Engineer: The target is an acyl carrier protein from Gammaproteobacteria, and the binder is an antibody Fv.

Target sequence: MSQLRVSEDSITQFVLEKLAIRTAIPLKDLTEDTLFSDIGVDSLKAVLICGYLEDEYELEIDPSLMFKHQSAKQVAKALIELMQGDGK

Starting Fv: VH: EVKLVESGGGLVKPGGSLKLSCAASGFTLSKFKMSWVRQTPEKRLEWVVSIRSKGATDYLDSVKGRFTVSRDNARNILYLQMTSLRSEDTAMYFCARLVSFPLEGSNLGTVWGAGTSVTVSS VL: DVLMTQTPLSLPVSLGDQASISCRSSQTLLDRNGKNRLDWFLQKPGQSPKLLIYKASNRYSGVPDRFSGSGSGTDFTLKISRVEAEDLGVYYCFQSLQPPLTFGGGTKLEIK

Folding the sequences together gives this model.
Amino acid sequence: MSQLRVSEDSITQFVLEKLAIRTAIPLKDLTEDTLFSDIGVDSLKAVLICGYLEDEYELEIDPSLMFKHQSAKQVAKALIELMQGDGK
Amino acid sequence: EVKLVESGGGLVKPGGSLKLSCAASGFTLSKFKMSWVRQTPEKRLEWVVSIRSKGATDYLDSVKGRFTVSRDNARNILYLQMTSLRSEDTAMYFCARLVSFPLEGSNLGTVWGAGTSVTVSS
Amino acid sequence: DVLMTQTPLSLPVSLGDQASISCRSSQTLLDRNGKNRLDWFLQKPGQSPKLLIYKASNRYSGVPDRFSGSGSGTDFTLKISRVEAEDLGVYYCFQSLQPPLTFGGGTKLEIK
Repeated sequence: MSQLRVSEDSITQFVLEKLAIRTAIPLKDLTEDTLFSDIGVDSLKAVLICGYLEDEYELEIDPSLMFKHQSAKQVAKALIELMQGDGK
Repeated sequence: EVKLVESGGGLVKPGGSLKLSCAASGFTLSKFKMSWVRQTPEKRLEWVVSIRSKGATDYLDSVKGRFTVSRDNARNILYLQMTSLRSEDTAMYFCARLVSFPLEGSNLGTVWGAGTSVTVSS
Repeated sequence: DVLMTQTPLSLPVSLGDQASISCRSSQTLLDRNGKNRLDWFLQKPGQSPKLLIYKASNRYSGVPDRFSGSGSGTDFTLKISRVEAEDLGVYYCFQSLQPPLTFGGGTKLEIK
């Protein structure tokens, strides 16, 4: 394929990269199912990661997204549903 | 299909008022930042106002206090109330969703209407 | 405010030529992720603008690969490797980093 597209997997990877930066945990030690509570994601880190997501995907994201969901995969799935949930 | 349809333009004298409408279909308008962009007779594009999903607004300084953006979420319509119109407000007014990156299999990317013409002339 | 300066204002070409359009911003357009919030639109006669390039260098869905965007910070370029008749119209750069959102003055691509 000549073009990648936004997907659950690509959003998951983006979140993992930002988690690695903000927690100082190597990316190789993080997985899509790693719990935010296990790696010290506090409210400040959660808000920062939401800001990165808003800039990258040009969305307006409720800061509660990172508190409602426990892992990068769950956040990615929620964001996909937000993007897709505008039509009937 | 995602679509934006503007209406309410017309000819008005300086100092007059108009209310523009933008009917959105194929997406929920209140979940996105929505913008009005105008194109002058000289073909310059000028952003006028945005309204965010939670209702916060940003206006071009030259229209602030004269123009008010609003929306009717139940009817999925964006509005631009214009008052104290000046000749320099003469333009084609576009309603736009300016999201640049589409999700595959959805129509969540950039959308512009065809525009509605506003002429402010004595 | 972020001033967007586009050159040239008019770009006459022959079909098959390469075309190059410059856009400069008065401030950096880098966002929190290090991405340039600079888009390119094409407006053909009688139409609304259509997105070609977003975030400086990414082609929008359905845009031919003869269009490419480059640059970072304050200096940006749109190139068309081989101009076709359907490419004629007015090109605008646009910054979405901060209000007021601003467009360049436009570059009319037209036949010599």

Where does it sit?

Analyst: On a largely acidic patch of helices and loops. VL lies against target Tyr52, Asp55 and Glu56, while VH reaches Val6, Glu58, Glu60 and Met83. Numbering runs sequentially along each chain. All structures here are computed models, and the binding outcomes drawn from them are predictions, not measurements.

Engineer: What does VL N33W do?

Analyst: Asn33, in CDR-L1, rests against target Phe14 and Tyr52 and hydrogen-bonds to Lys18 and the Tyr52 backbone. The calculation strongly disfavors tryptophan. No reliable pose emerges, so I can only infer that the large ring cannot replace a compact hydrogen-bonding amide.

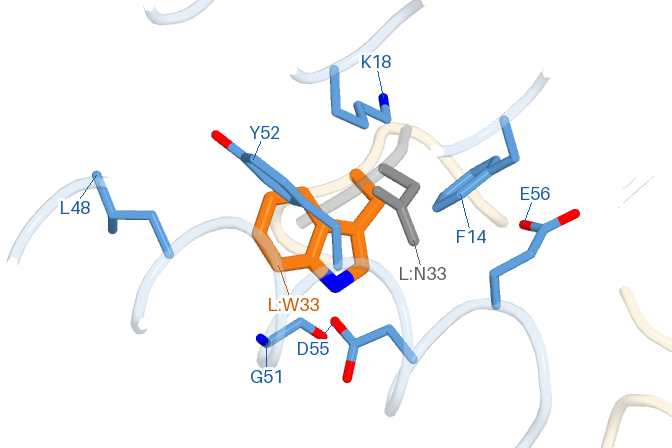
VL N33W overlaid on the parent pose near target Phe14, Lys18 and Tyr52, with the old side chain gray, the new one orange and target residues blue. Dashes in these pictures mark polar contacts in a single prediction; a bond that most other predictions lack is treated as absent in the text.

Engineer: And VL K35R?

Analyst: Lys35, in the same loop, forms a salt bridge with target Glu56. Arginine is favored and enters the parent sequence. It keeps the bridge and adds packing against Leu4 and Glu56, probably helped by its broad guanidinium group. VL Lys55 also gains a bridge to Glu58, and VL Asp31 no longer crowds the like-charged Asp55.

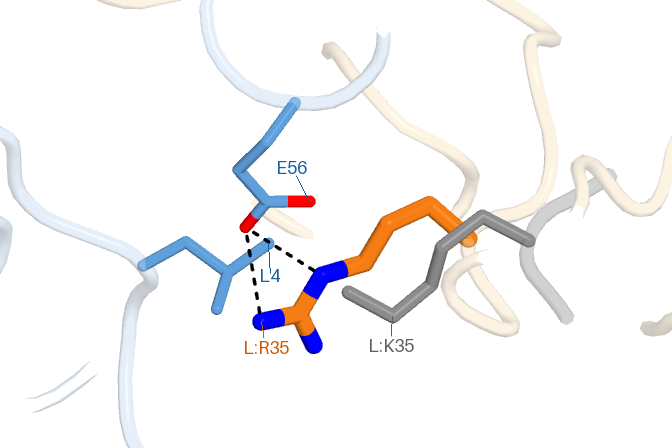
VL K35R with target Leu4 and Glu56.

Engineer: What about VL R32G+R35F?

Analyst: Arg32 pairs with target Asp55, touches Gly51 and Tyr52, and hydrogen-bonds to the Gly51 backbone. Arg35 has the contacts just described. This mutant is heavily disfavored, and the model cannot place it with confidence. Stripping positive charge from an acidic site is a plausible cause, though the mutations' effects cannot be separated.

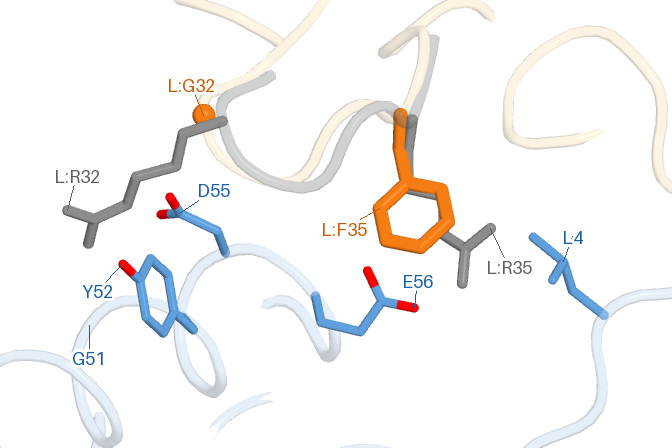
VL R32G+R35F overlaid on the parent pose, with target Leu4, Gly51, Tyr52, Asp55 and Glu56.

Engineer: How does VH L103A fare?

Analyst: Leu103, in CDR-H3, lies against target Val6, Met83 and Gln84. The calculation rates the mutant about level with the parent, so leucine stays. Alanine still reaches Val6 and Met83, suggesting that the extra bulk contributes little.

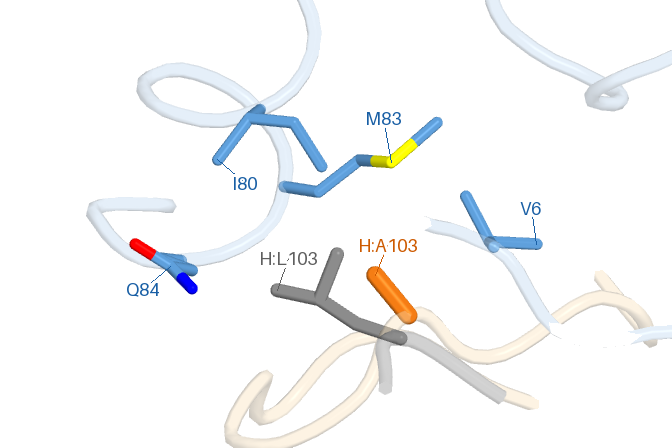
VH L103A with target Val6, Ile80, Met83 and Gln84.

Engineer: And VH V99L+P102E?

Analyst: Both are in CDR-H3, where Val99 grazes target Glu58 and Pro102 grazes Val6. The pair is favored by the calculation and carried forward. Leu99 packs against Glu58, while Glu102 forms a salt bridge with Arg5 and a backbone-to-backbone hydrogen bond with Val6. Unlike proline, glutamate has a backbone NH to offer, which may help. Neither mutation can be credited alone.

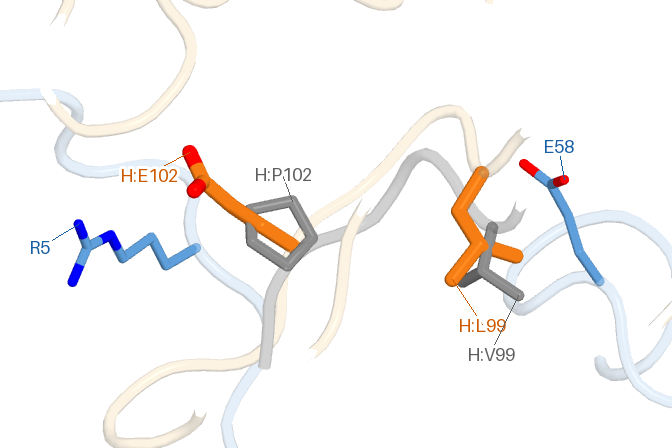
VH V99L+P102E with target Arg5 and Glu58.

Engineer: What happens with VH T28I?

Analyst: Thr28, in CDR-H1, only brushes target Gly85. The mutation is neither favored nor disfavored, and the parent stands. Isoleucine reaches Asp86, but a nonpolar contact with an acid near the target's tail probably offers little.

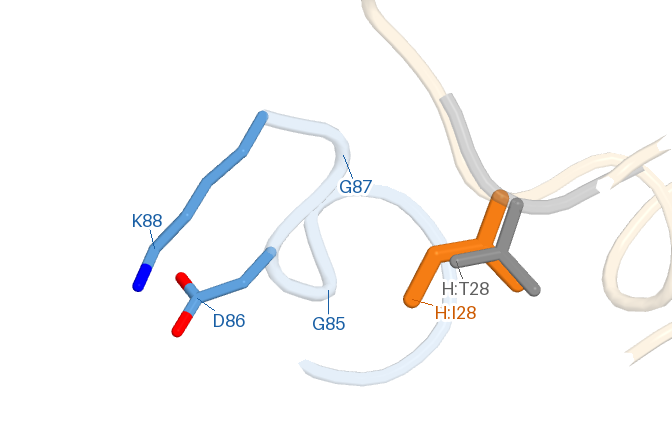
VH T28I with target Gly85, Asp86, Gly87 and Lys88.

Engineer: How about VH F32L+E104R?

Analyst: Phe32, in CDR-H1, packs against target Met83. Glu104, in CDR-H3, touches Arg5 and Ser7 and shares a backbone hydrogen bond with Val6. The calculation disfavors the combination. Leu32 hardly reaches Met83, and Arg104 keeps the backbone bond but loses contact with Arg5. Poorer packing, charge repulsion or both could be responsible.

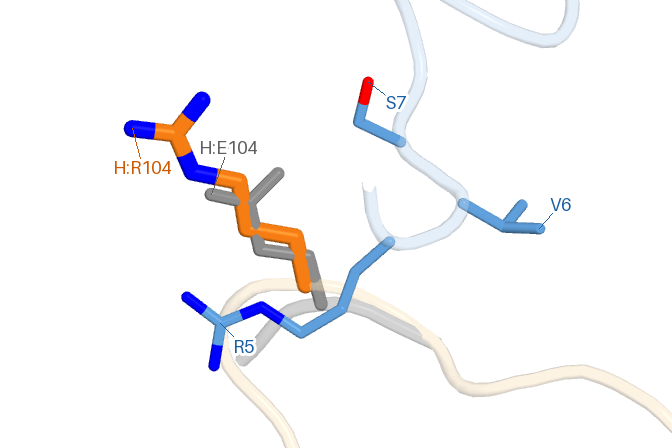
VH E104R with target Arg5, Val6 and Ser7.

Engineer: And VH E104V alone?

Analyst: Starting from the same glutamate, beside target Arg5, Val6 and Ser7, the predicted outcome is essentially unchanged, and Glu104 is retained. Valine packs along that stretch and preserves the Val6 backbone bond, so negative charge seems dispensable here.

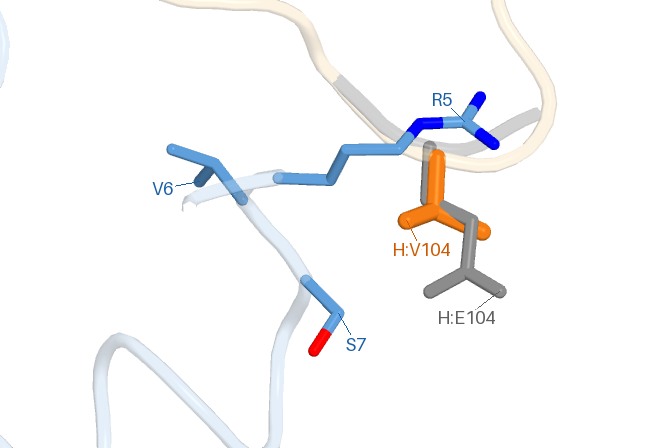
VH E104V with target Arg5, Val6 and Ser7.

Engineer: What does VL R32D do?

Analyst: It replaces the arginine that bridges to target Asp55 and contacts Gly51 and Tyr52. Aspartate is disfavored by the calculation. Those contacts vanish and a negative charge now sits near Asp55, which suggests this position needs a long, positive side chain.

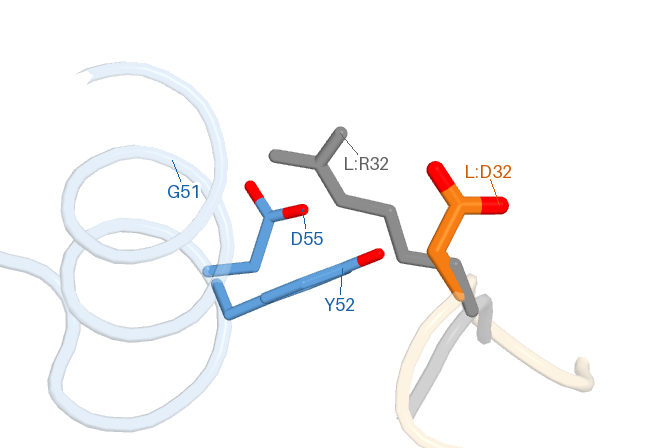
VL R32D with target Gly51, Tyr52 and Asp55.

Engineer: And VH K31L?

Analyst: Lys31, in CDR-H1, hydrogen-bonds to the backbone of target Gly85 and touches Gly87. The calculation has no real preference, so lysine remains. Leucine merely skims Leu59, Leu82 and Gly85, implying that the lost bond to the tail matters little.

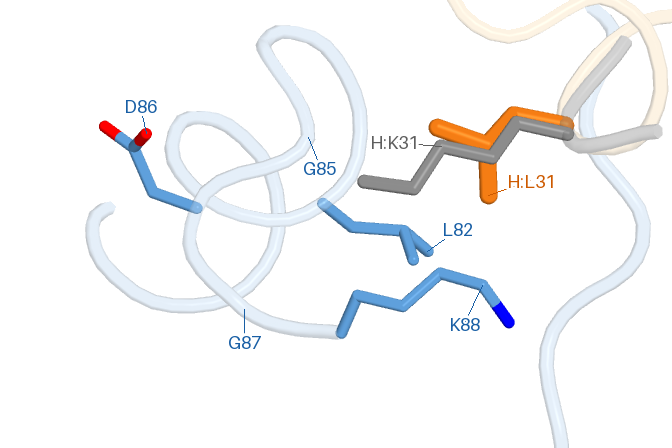
VH K31L with target Leu82 and the tail from Gly85 to Lys88.

Engineer: What about VH F101Y+VL R37E?

Analyst: VH Phe101, in CDR-H3, packs against target Val6, Tyr57, Glu58 and Met83. VL Arg37, in CDR-L1, bridges to Glu58 and hydrogen-bonds to the Asp55 backbone. Together the mutations are strongly disfavored. Tyr101 keeps the packing and adds a bond to the Tyr57 backbone, whereas Glu37 loses the arginine's interactions and puts like charge beside Glu58. The charge reversal is the likelier cause, but no mutant isolates it.

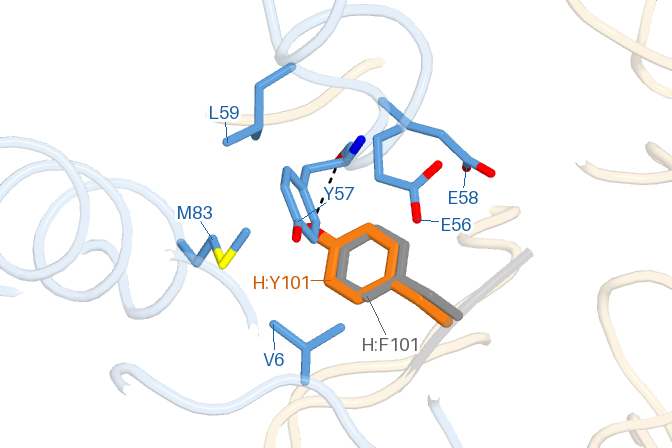
VH F101Y with target Val6, Tyr57, Glu58 and Met83.

Engineer: How does VL N33Q fare?

Analyst: In the current parent, Asn33 touches target Phe14 and hydrogen-bonds to Lys18 and the Tyr52 backbone. Glutamine is disfavored by a wide margin. It keeps Phe14 and Lys18 but loses the Tyr52 bond, and neighboring VL Arg32 loses Gly51 and Tyr52. An extra methylene seems enough to upset the loop's fit.

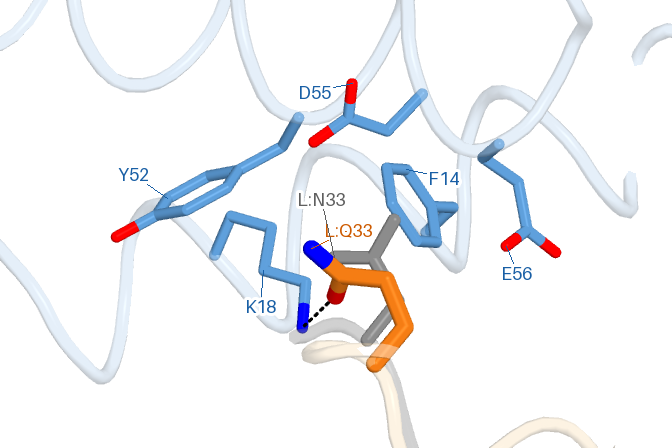
VL N33Q with target Phe14, Lys18, Tyr52, Asp55 and Glu56.

Engineer: And VH L108V?

Analyst: Leu108, in CDR-H3, rests on target Met83. The calculation favors valine, which joins the parent sequence. It also rests on Met83, and some contacts elsewhere disappear, so the contacts do not explain the gain.

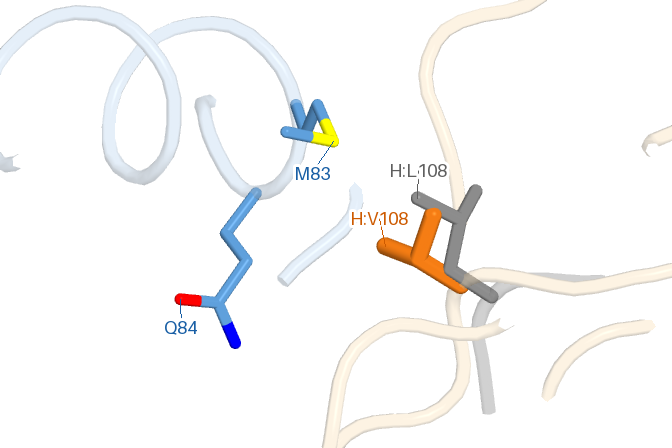
VH L108V with target Met83 and Gln84.

Engineer: What happens with VL N33H?

Analyst: Asn33 now hydrogen-bonds to target Glu56 as well as Lys18 and the Tyr52 backbone, and still touches Phe14. Histidine comes out strongly disfavored. It packs against Phe14, Lys18 and Tyr52 and keeps the Lys18 bond, but those to Glu56 and Tyr52 are gone. As with glutamine, a larger side chain apparently misses the geometry asparagine provides.

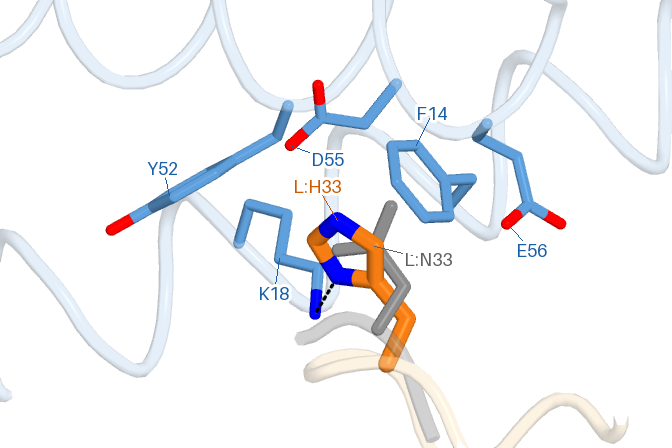
VL N33H with target Phe14, Lys18, Tyr52, Asp55 and Glu56.

Engineer: And VH S53A?

Analyst: Ser53, in CDR-H2, hydrogen-bonds to target Glu60 through both backbone and side chain. The calculation is about indifferent, and serine is kept. Alanine preserves the backbone bond and packs against Glu60, so the hydroxyl appears optional.

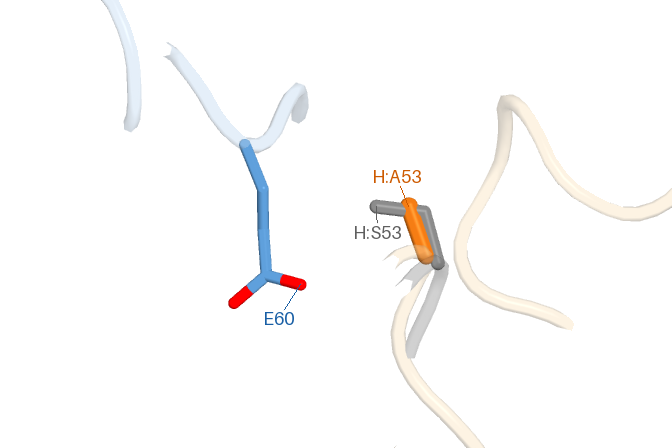
VH S53A with target Glu60.

Engineer: Which design is best overall?

Analyst: The one carrying VL K35R and VH V99L+P102E+L108V. The calculation strongly favors it over the start, and its interface is predicted with confidence.

Final Fv: VH: EVKLVESGGGLVKPGGSLKLSCAASGFTLSKFKMSWVRQTPEKRLEWVVSIRSKGATDYLDSVKGRFTVSRDNARNILYLQMTSLRSEDTAMYFCARLLSFELEGSNVGTVWGAGTSVTVSS VL: DVLMTQTPLSLPVSLGDQASISCRSSQTLLDRNGRNRLDWFLQKPGQSPKLLIYKASNRYSGVPDRFSGSGSGTDFTLKISRVEAEDLGVYYCFQSLQPPLTFGGGTKLEIK

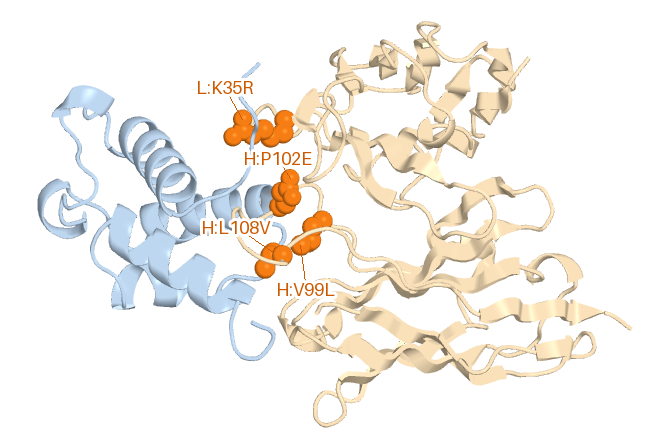
The whole final complex, with the target pale blue, the binder pale orange and side chains that differ from the start as orange spheres.

Engineer: So what does this target want from a binder?

Analyst: The predictions favor a positively charged CDR-L1, with VL Arg32, Arg35 and Arg37 facing target Asp55, Glu56 and Glu58. They also favor asparagine at VL 33, bonded to Lys18 and the Tyr52 backbone.

In CDR-H3, they favor VH Leu99 together with Glu102, which meets target Arg5 and the Val6 backbone. Around target Met83, the preferred model has nonpolar side chains: VH Phe32, Phe101 and Val108. VH 28, 31, 53, 103 and 104 each tolerate a nonpolar replacement without predicted gain.

Avoid enlarging VL Asn33, removing the CDR-L1 arginines or placing acids against the target's acidic stretch. The pair VH F32L+E104R is also predicted to weaken binding.